# Mutating a nanobody against a GIY-YIG domain protein

The target is a GIY-YIG domain-containing protein from Halanaerobium saccharolyticum.

Target sequence: MNTIKIGNKTFEEWQEQWIEIGEYKNIDFSKYNKNIGIYKIILDKKVVYIGRATEYDNGGFRKRLSDYTRKSESARSYNSGKKLKQNIKNADIEIIIVGNDLAAVEITKRLEHLMIAIHWPKWNRN

Starting nanobody, numbered sequentially along the chain: DVQLQASGGGSVQAGGSLRLSCVASQNIDLFYFMGWYRQVPGSQRERVALILGRKADIAGSVEGRFTISRDNAKNSIYLQMNNLKPEDSAVYYCRAIYEGSYWGQGTQVTVSS

The predicted pose of the binder on its target:
């Protein structure tokens, strides 16, 4: 078992930090302005996508998650962005809040990579 | 640099068993986790089983039939595959995660009806 810390927690401890924030269409994303971290999108009790919000000085989770309902092109994955826009309103969202500064960005990127490898979400594989 | 050597594939009749092995070039305690994935030509790789320290996470499609284990002394993980079905036919890849993601070359499993 790897006991090396990512920031101030082991990977196992980070897996315990998921917060259920509700169904996408009902979430008040203004509560998460400037917060950064990773999110998972759940449809029919399955994790279908994992992403990150790293722009703490440009809205953080608020901007990143609210962008899925806009008509603009997806920034990360062209195919998965379209699938998410079509399905996200009724999806359940969970997040890990890592922080709100530059130091938290590198932790967030590492966590995203590891969580994608564990959950293997169908829409990250495109 | 991490190298992974997968072996143990082969041909077997439905209902049979196989045991896959994956040997790492480094101490496997250094990895966050290891696991097995499989791929049928024309499809995306599918997660089969992961081992994170002492905990195993087995995909629902093979739960009850497949188990994953580790042997730190041999720097190895294993996939025991029982009650094999034709839909289990695929190339099986082992994977290790540390700073990067490392894949083995794969081993073919073919299950005939």
């Amino acid at each position: 078992m790897n006991t090396i810390k990512i920031g101030n927690k082991t990977f196992e401890e980070w897996q315990e930090q998921w917060i259920e924030i509700g169904e996408y269409k009902n979430i008040d994303f203004s509560k998460y302005n400037k917060n950064i971290g990773i999110y998972k999108i759940i449809l029919d009790k399955k994790v279908v996508y994992i992403g990150r919000a790293t722009e703490y000085d440009n809205g953080g989770f608020r901007k990143r998650l609210s962008d899925y309902t806009r008509k603009s092109e997806s920034a990360r994955s062209y195919n998965s962005g379209k699938k998410l826009k079509q399905n996200i309103k009724n999806a359940d969202i969970e997040i890990i809040i890592v922080g709100n500064d530059l130091a938290a960005v590198e932790i967030t990127k590492r966590l995203e990579h590891l969580m994608i490898a564990i959950h293997w979400p169908k829409w990250n594989r495109n | 640099d991490v190298q992974l050597q997968a072996s143990g594939g082969g041909s077997v009749q439905a209902g049979g068993s196989l045991r896959l092995s994956c040997v790492a070039s480094q101490n496997i305690d250094l990895f966050y986790f290891m696991g097995w994935y499989r791929q049928v030509p024309g499809s995306q790789r599918e997660r089969v089983a992961l081992i994170l320290g002492r905990k195993a996470d087995i995909a629902g499609s093979v739960e009850g039939r497949f188990t994953i284990s580790r042997d730190n002394a041999k720097n190895s993980i294993y996939l025991q595959m029982n009650n094999l079905k034709p839909e289990d036919s695929a190339v099986y890849y082992c994977r290790a995660i540390y700073e990067g993601s490392y894949w083995g070359q794969g081993t073919q499993v073919t299950v005939s009806s």

All structures and binding effects described here are computed predictions, not laboratory measurements.

1. Q: The nanobody's Leu30 makes a backbone hydrogen bond to the target's Asn2, Leu52 rests on target Phe11 and Ile118, and Ser101 grazes target His113. Is complex formation favoured or disfavoured by alanine in place of Leu30, tryptophan in place of Leu52 and aspartate in place of Ser101?

A: Favoured, the prediction says, and this mutant becomes the current lead. Ala30 only brushes target Ile4, Trp52 lies against Ile118, and Asp101 settles onto His113. The binder's Ile97 also reaches that histidine, so closer packing there may help, though no single mutation can take the credit.

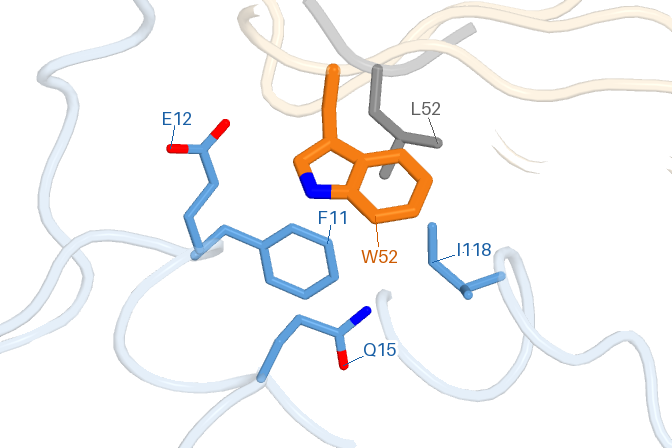
Tryptophan (orange) in place of Leu52 (gray), with target Phe11, Glu12, Gln15 and Ile118 (blue). Throughout, dashed lines are the polar contacts of just the one model drawn; the description keeps to bonds found in a majority of the models.

2. Q: Binder Asp101 sits against the target's His113. Does phenylalanine in its place leave binding unchanged?

A: No, predicted binding goes down, and the model cannot place the nanobody reliably. A bulky ring may suit this spot less than a small polar side chain.

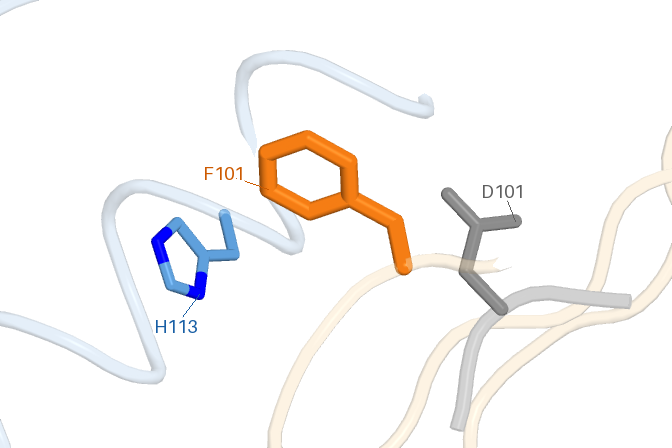
Phenylalanine in place of Asp101, with target His113.

3. Q: Binder Phe31 hydrogen-bonds through its backbone to target Asn2, while Trp52 covers target Ile118. Briefly: tyrosine in place of Phe31, alanine in place of Trp52, and binding?

A: The pair impairs predicted binding and leaves the pose uncertain. Alanine may be too short to cover Ile118, but the tyrosine could also be responsible.

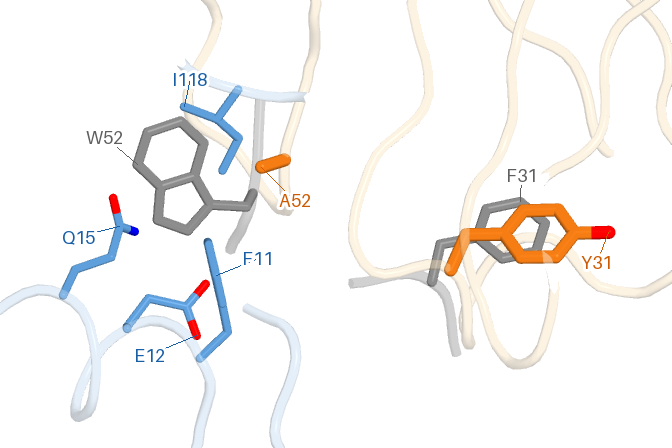
Alanine in place of Trp52 and tyrosine in place of Phe31, with target Phe11, Glu12, Gln15 and Ile118.

4. Q: Binder Tyr32 lies on the target's Ile4, Ile6 and Leu114 and hydrogen-bonds to its Arg110. Binder Asp29 and Gly53 both skim target Asn2. Is the complex favoured or disfavoured by glutamate in place of Asp29, lysine in place of Tyr32 and asparagine in place of Gly53?

A: Disfavoured in the model, with no dependable pose. Lysine is the likeliest cause, since it would bring positive charge into a greasy patch beside an arginine.

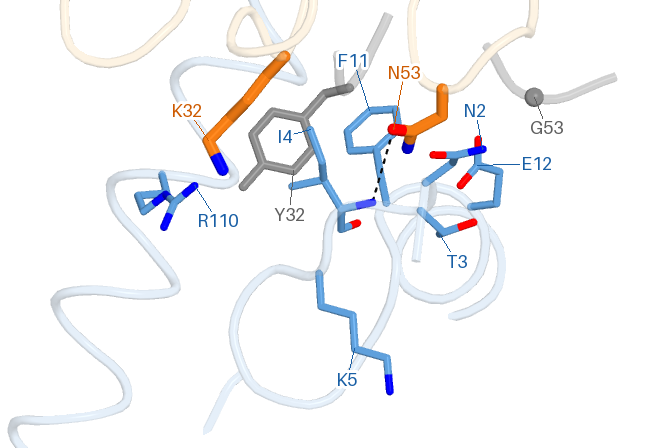
Lysine in place of Tyr32 and asparagine in place of Gly53, with target residues including Asn2, Ile4, Phe11 and Arg110.

5. Q: The current lead still has Trp52 against target Ile118. Does aspartate in place of Trp52 leave binding unchanged?

A: No, computed binding goes down, and no clear pose emerges. A short, charged side chain is probably a poor partner for isoleucine's hydrocarbon surface.

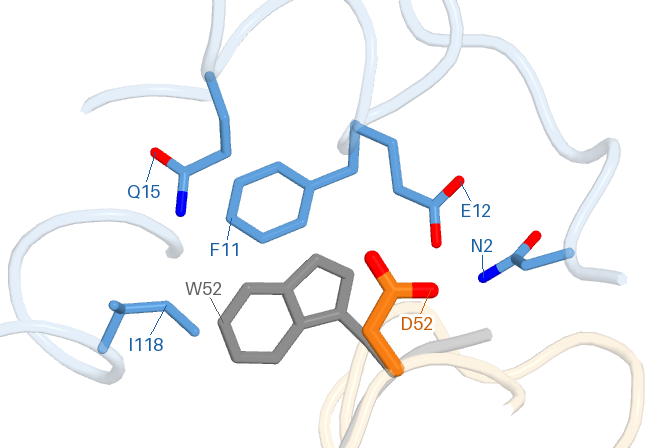
Aspartate in place of Trp52, laid onto the earlier pose, with target Asn2, Phe11, Glu12, Gln15 and Ile118.

6. Q: Binder Trp52 contacts target Ile118, and Ile97 contacts target His113 and Leu114. Briefly: valine in place of Trp52, methionine in place of Ile97, and binding?

A: No real effect is predicted, so the current lead stays. Val52 meets target Phe11 and Gln15 instead, and Met97 keeps isoleucine's partners. Both positions seem to accept more than one hydrophobic shape.

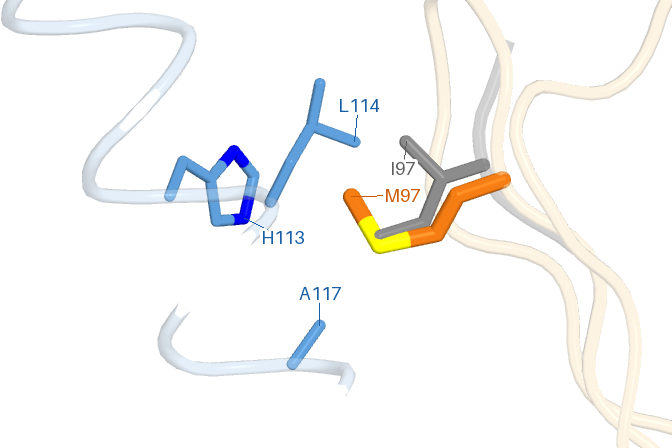
Methionine in place of Ile97, with target His113, Leu114 and Ala117.

7. Q: Binder Arg95 leans on target Ala117, near Ile97 on target His113 and Leu114. Is complex formation favoured or disfavoured by serine in place of Arg95 and leucine in place of Ile97?

A: Disfavoured, by prediction. Leu97 keeps both partners, but Ser95 makes no lasting contact, and the binder's framework loosens at target Trp120 and Arg125. These contacts alone do not settle the cause.

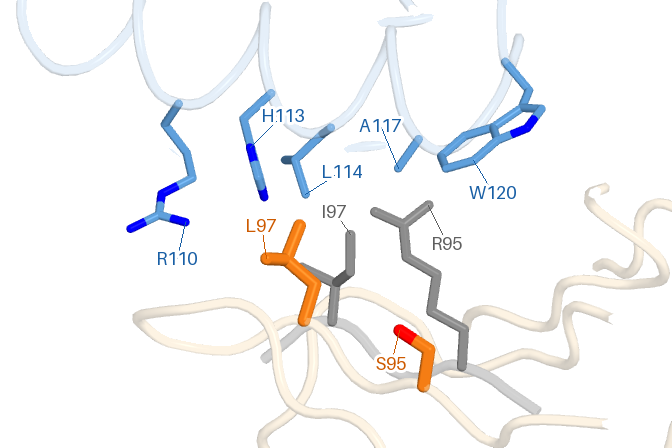
Leucine in place of Ile97 and serine in place of Arg95, with target Arg110, His113, Leu114, Ala117 and Trp120.

8. Q: Binder Ala30 grazes target Ile4, while Tyr32 covers target Ile4, Ile6 and Leu114 and hydrogen-bonds to Arg110. Do aspartate in place of Ala30 and phenylalanine in place of Tyr32 leave binding unchanged?

A: Yes, predicted binding is about the same, and neither is kept. Asp30 stays peripheral, while Phe32 packs against all four of tyrosine's partners. The ring appears to matter more than the hydroxyl.

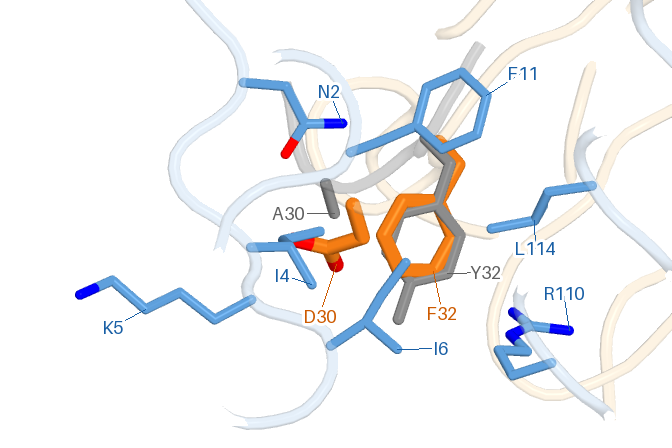
Phenylalanine in place of Tyr32 and aspartate in place of Ala30, with target residues including Ile4, Ile6, Arg110 and Leu114.

9. Q: Binder Phe33 nestles against the target's Leu114, Ala117 and Ile118. Briefly: glutamine in its place, and binding?

A: It sharply impairs predicted binding, and the model finds no trustworthy pose. Burying a polar amide against these nonpolar side chains is probably costly.

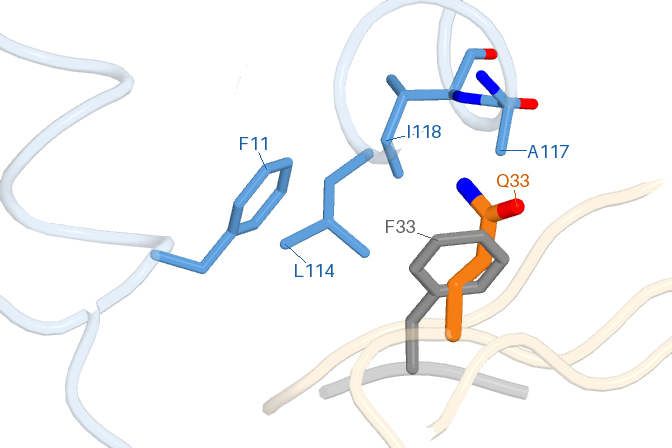
Glutamine in place of Phe33, with target Phe11, Leu114, Ala117 and Ile118.

10. Q: Binder Phe33 covers that same patch and shares target Ile118 with Leu50. Is the complex favoured or disfavoured by alanine in place of Phe33 and valine in place of Leu50?

A: Neither; predicted formation is essentially unaffected, and the current lead stands. Both smaller residues touch Ile118. Binder contacts with target His113 fade, while new ones form with Phe11, Glu12 and Ala117. At position 33, shrinking seems easier to absorb than turning polar.

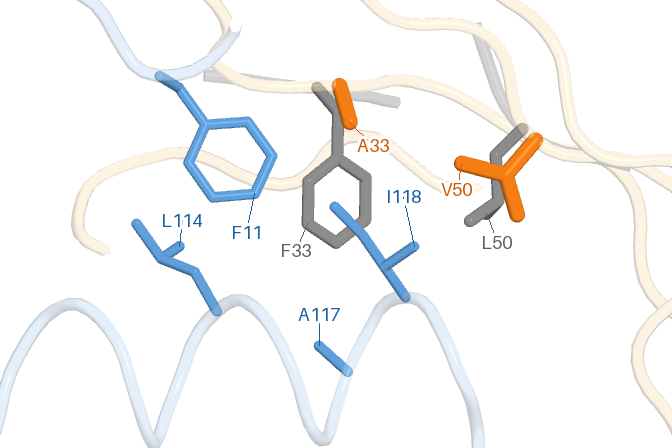
Alanine in place of Phe33 and valine in place of Leu50, with target Phe11, Leu114, Ala117 and Ile118.

11. Q: Binder Leu50 presses on target Ile118. Does valine in its place, with Phe33 retained, leave binding unchanged?

A: No, predicted binding goes up, making this the current lead. Val50 only skims target Ala117 and Ile118, and binder Asp101 gains a hydrogen bond to target His113, although framework contacts with Trp120 and Arg125 loosen. The smaller side chain may let the nanobody seat better. By comparison, Ala33 apparently cancelled this benefit in the previous mutant.

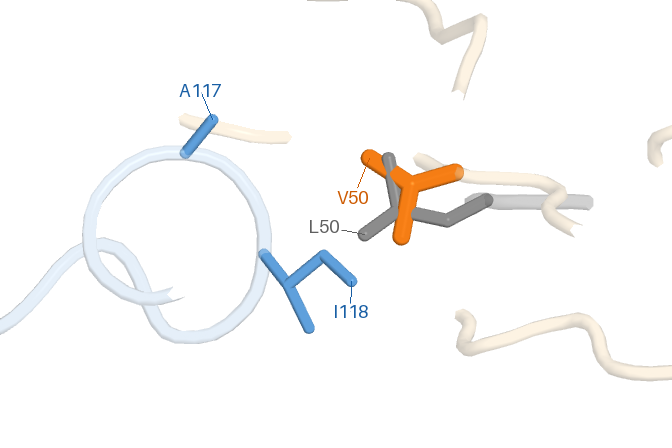
Valine in place of Leu50, with target Ala117 and Ile118.

12. Q: Binder Gly53 just reaches target Glu12, and Tyr98 brushes target Ile4 and Arg110. Briefly: asparagine in place of Gly53, glycine in place of Tyr98, and binding?

A: The pair improves predicted binding, and both mutations join the current lead. Asn53 rests on target Met1 and hydrogen-bonds to Glu12 and the backbone of Asn2, while Gly98 grazes Arg110. Binder Tyr32 and Phe33 regain target Phe11. The amide's bridging bonds plausibly help, though removing the tyrosine may too.

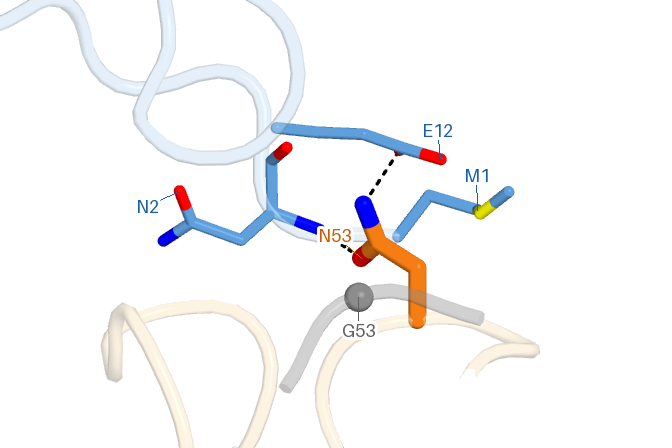
Asparagine in place of Gly53, with target Met1, Asn2 and Glu12.

13. Q: Binder Val50 touches target Ile118, Lys55 forms a salt bridge with target Glu12, and Asp101 hydrogen-bonds to target His113. Is complex formation favoured or disfavoured by phenylalanine in place of Val50, tyrosine in place of Lys55 and serine in place of Asp101?

A: Strongly disfavoured in the prediction, with no settled pose. Crowding at position 50, the missing positive charge and the loss of aspartate could each contribute.

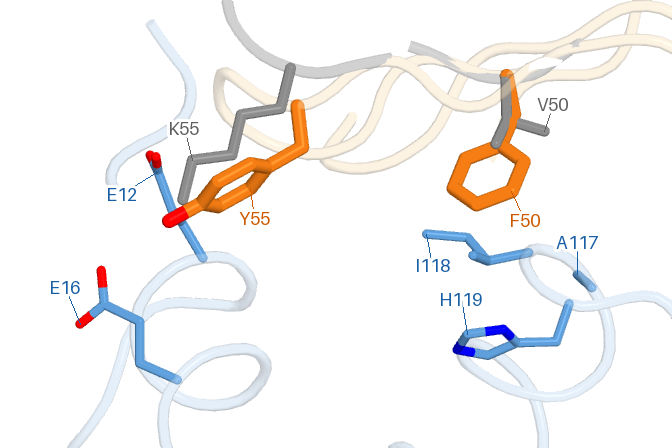
Phenylalanine in place of Val50 and tyrosine in place of Lys55, laid onto the earlier pose, with target Glu12, Glu16, Ala117, Ile118 and His119.

14. Q: Binder Ile58 has no consistent target contact, and Arg95 now only grazes target His113, Ala117 and Trp120. Do valine in place of Ile58 and leucine in place of Arg95 leave binding unchanged?

A: No, modelled binding goes up, and this becomes the current lead. Neither new residue steadily touches the target, so any explanation is indirect. Binder Trp103 returns to target Trp120, and Asp101 packs against His113 as Ile97 leaves it. Leucine may support neighbouring side chains better than arginine or serine does.

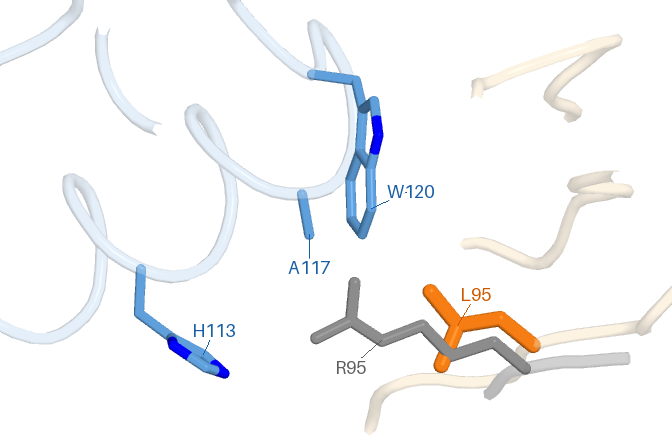
Leucine in place of Arg95, with target His113, Ala117 and Trp120.

15. Q: The backbone of binder Phe31 bonds to target Asn2, and Asn53 links target Met1, Asn2 and Glu12. Briefly: threonine in place of Phe31, tyrosine in place of Asn53, and binding?

A: The pair severely impairs predicted binding. Thr31 merely brushes target Ile4, Tyr53 keeps only Met1, and binder Asp29 lets go of Met1. The lost hydrogen bonds around the target's N-terminus are a likely reason.

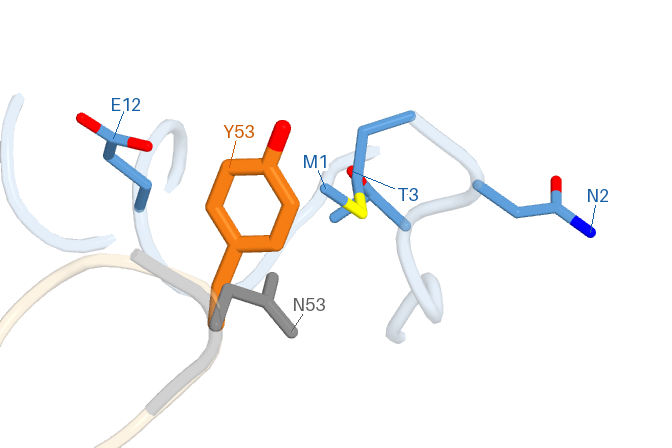
Tyrosine in place of Asn53, with the earlier binder laid onto the new pose, beside target Met1, Asn2, Thr3 and Glu12.

16. Q: Binder Phe31 holds target Asn2 through its backbone, and Lys55 now pairs with target Glu16. Is the complex favoured or disfavoured by threonine in place of Phe31 and arginine in place of Lys55?

A: Heavily disfavoured, the model predicts. Thr31 touches Asn2 without the hydrogen bond, Arg55 only grazes target Glu12, and binder Asp29 loses target Met1 and Asn2. Both Thr31 mutants release Met1, suggesting that phenylalanine helps shape this loop, although threonine is never tested alone.

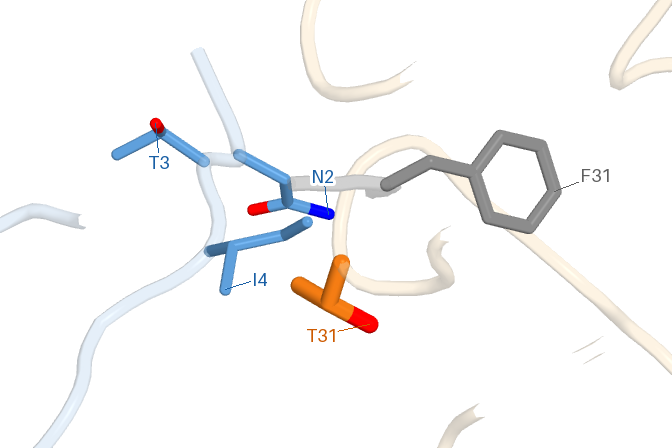
Threonine in place of Phe31, with target Asn2, Thr3 and Ile4.

The best design overall is mutant 14, which carries Ala30, Val50, Trp52, Asn53, Val58, Leu95, Gly98 and Asp101. Its interface is confidently modelled, and its predicted binding is far better than the starting nanobody's.

Final sequence: DVQLQASGGGSVQAGGSLRLSCVASQNIDAFYFMGWYRQVPGSQRERVAVIWNRKADVAGSVEGRFTISRDNAKNSIYLQMNNLKPEDSAVYYCLAIGEGDYWGQGTQVTVSS

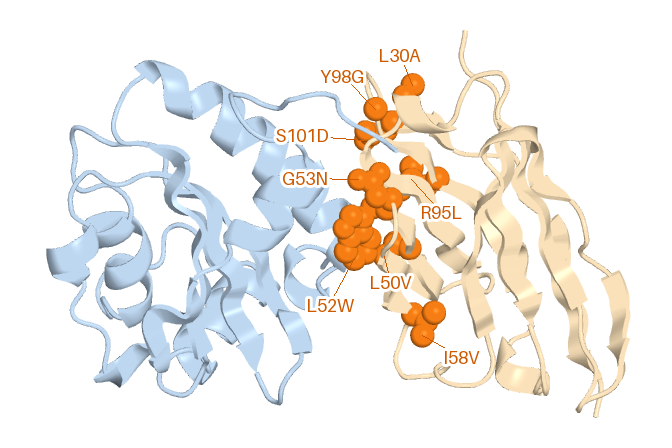
The final complex, with the target pale blue, the binder pale orange and side chains that differ from the start as orange spheres.

For this target, the predictions favour nonpolar cover over Ile4, Ile6, Phe11, Leu114, Ala117 and Ile118. The binder supplies it with aromatic rings at 32 and 33, a compact valine at 50 and hydrophobic side chains at 52 and 97. Framework residues Tyr37, Arg45, Arg47 and Trp103 gather around the target's Trp120.

Around that patch, the predictions favour polar partners: binder Asp29, the Phe31 backbone and Asn53 for the target's N-terminus, Asn53 and Lys55 for its Glu12 and Glu16, and Asp101 for its His113. They argue against glutamine at binder position 33, aspartate at 52 and phenylalanine at 101. Less certainly, because these come with other mutations, they also discourage lysine at 32, bulk at 50 and threonine at 31.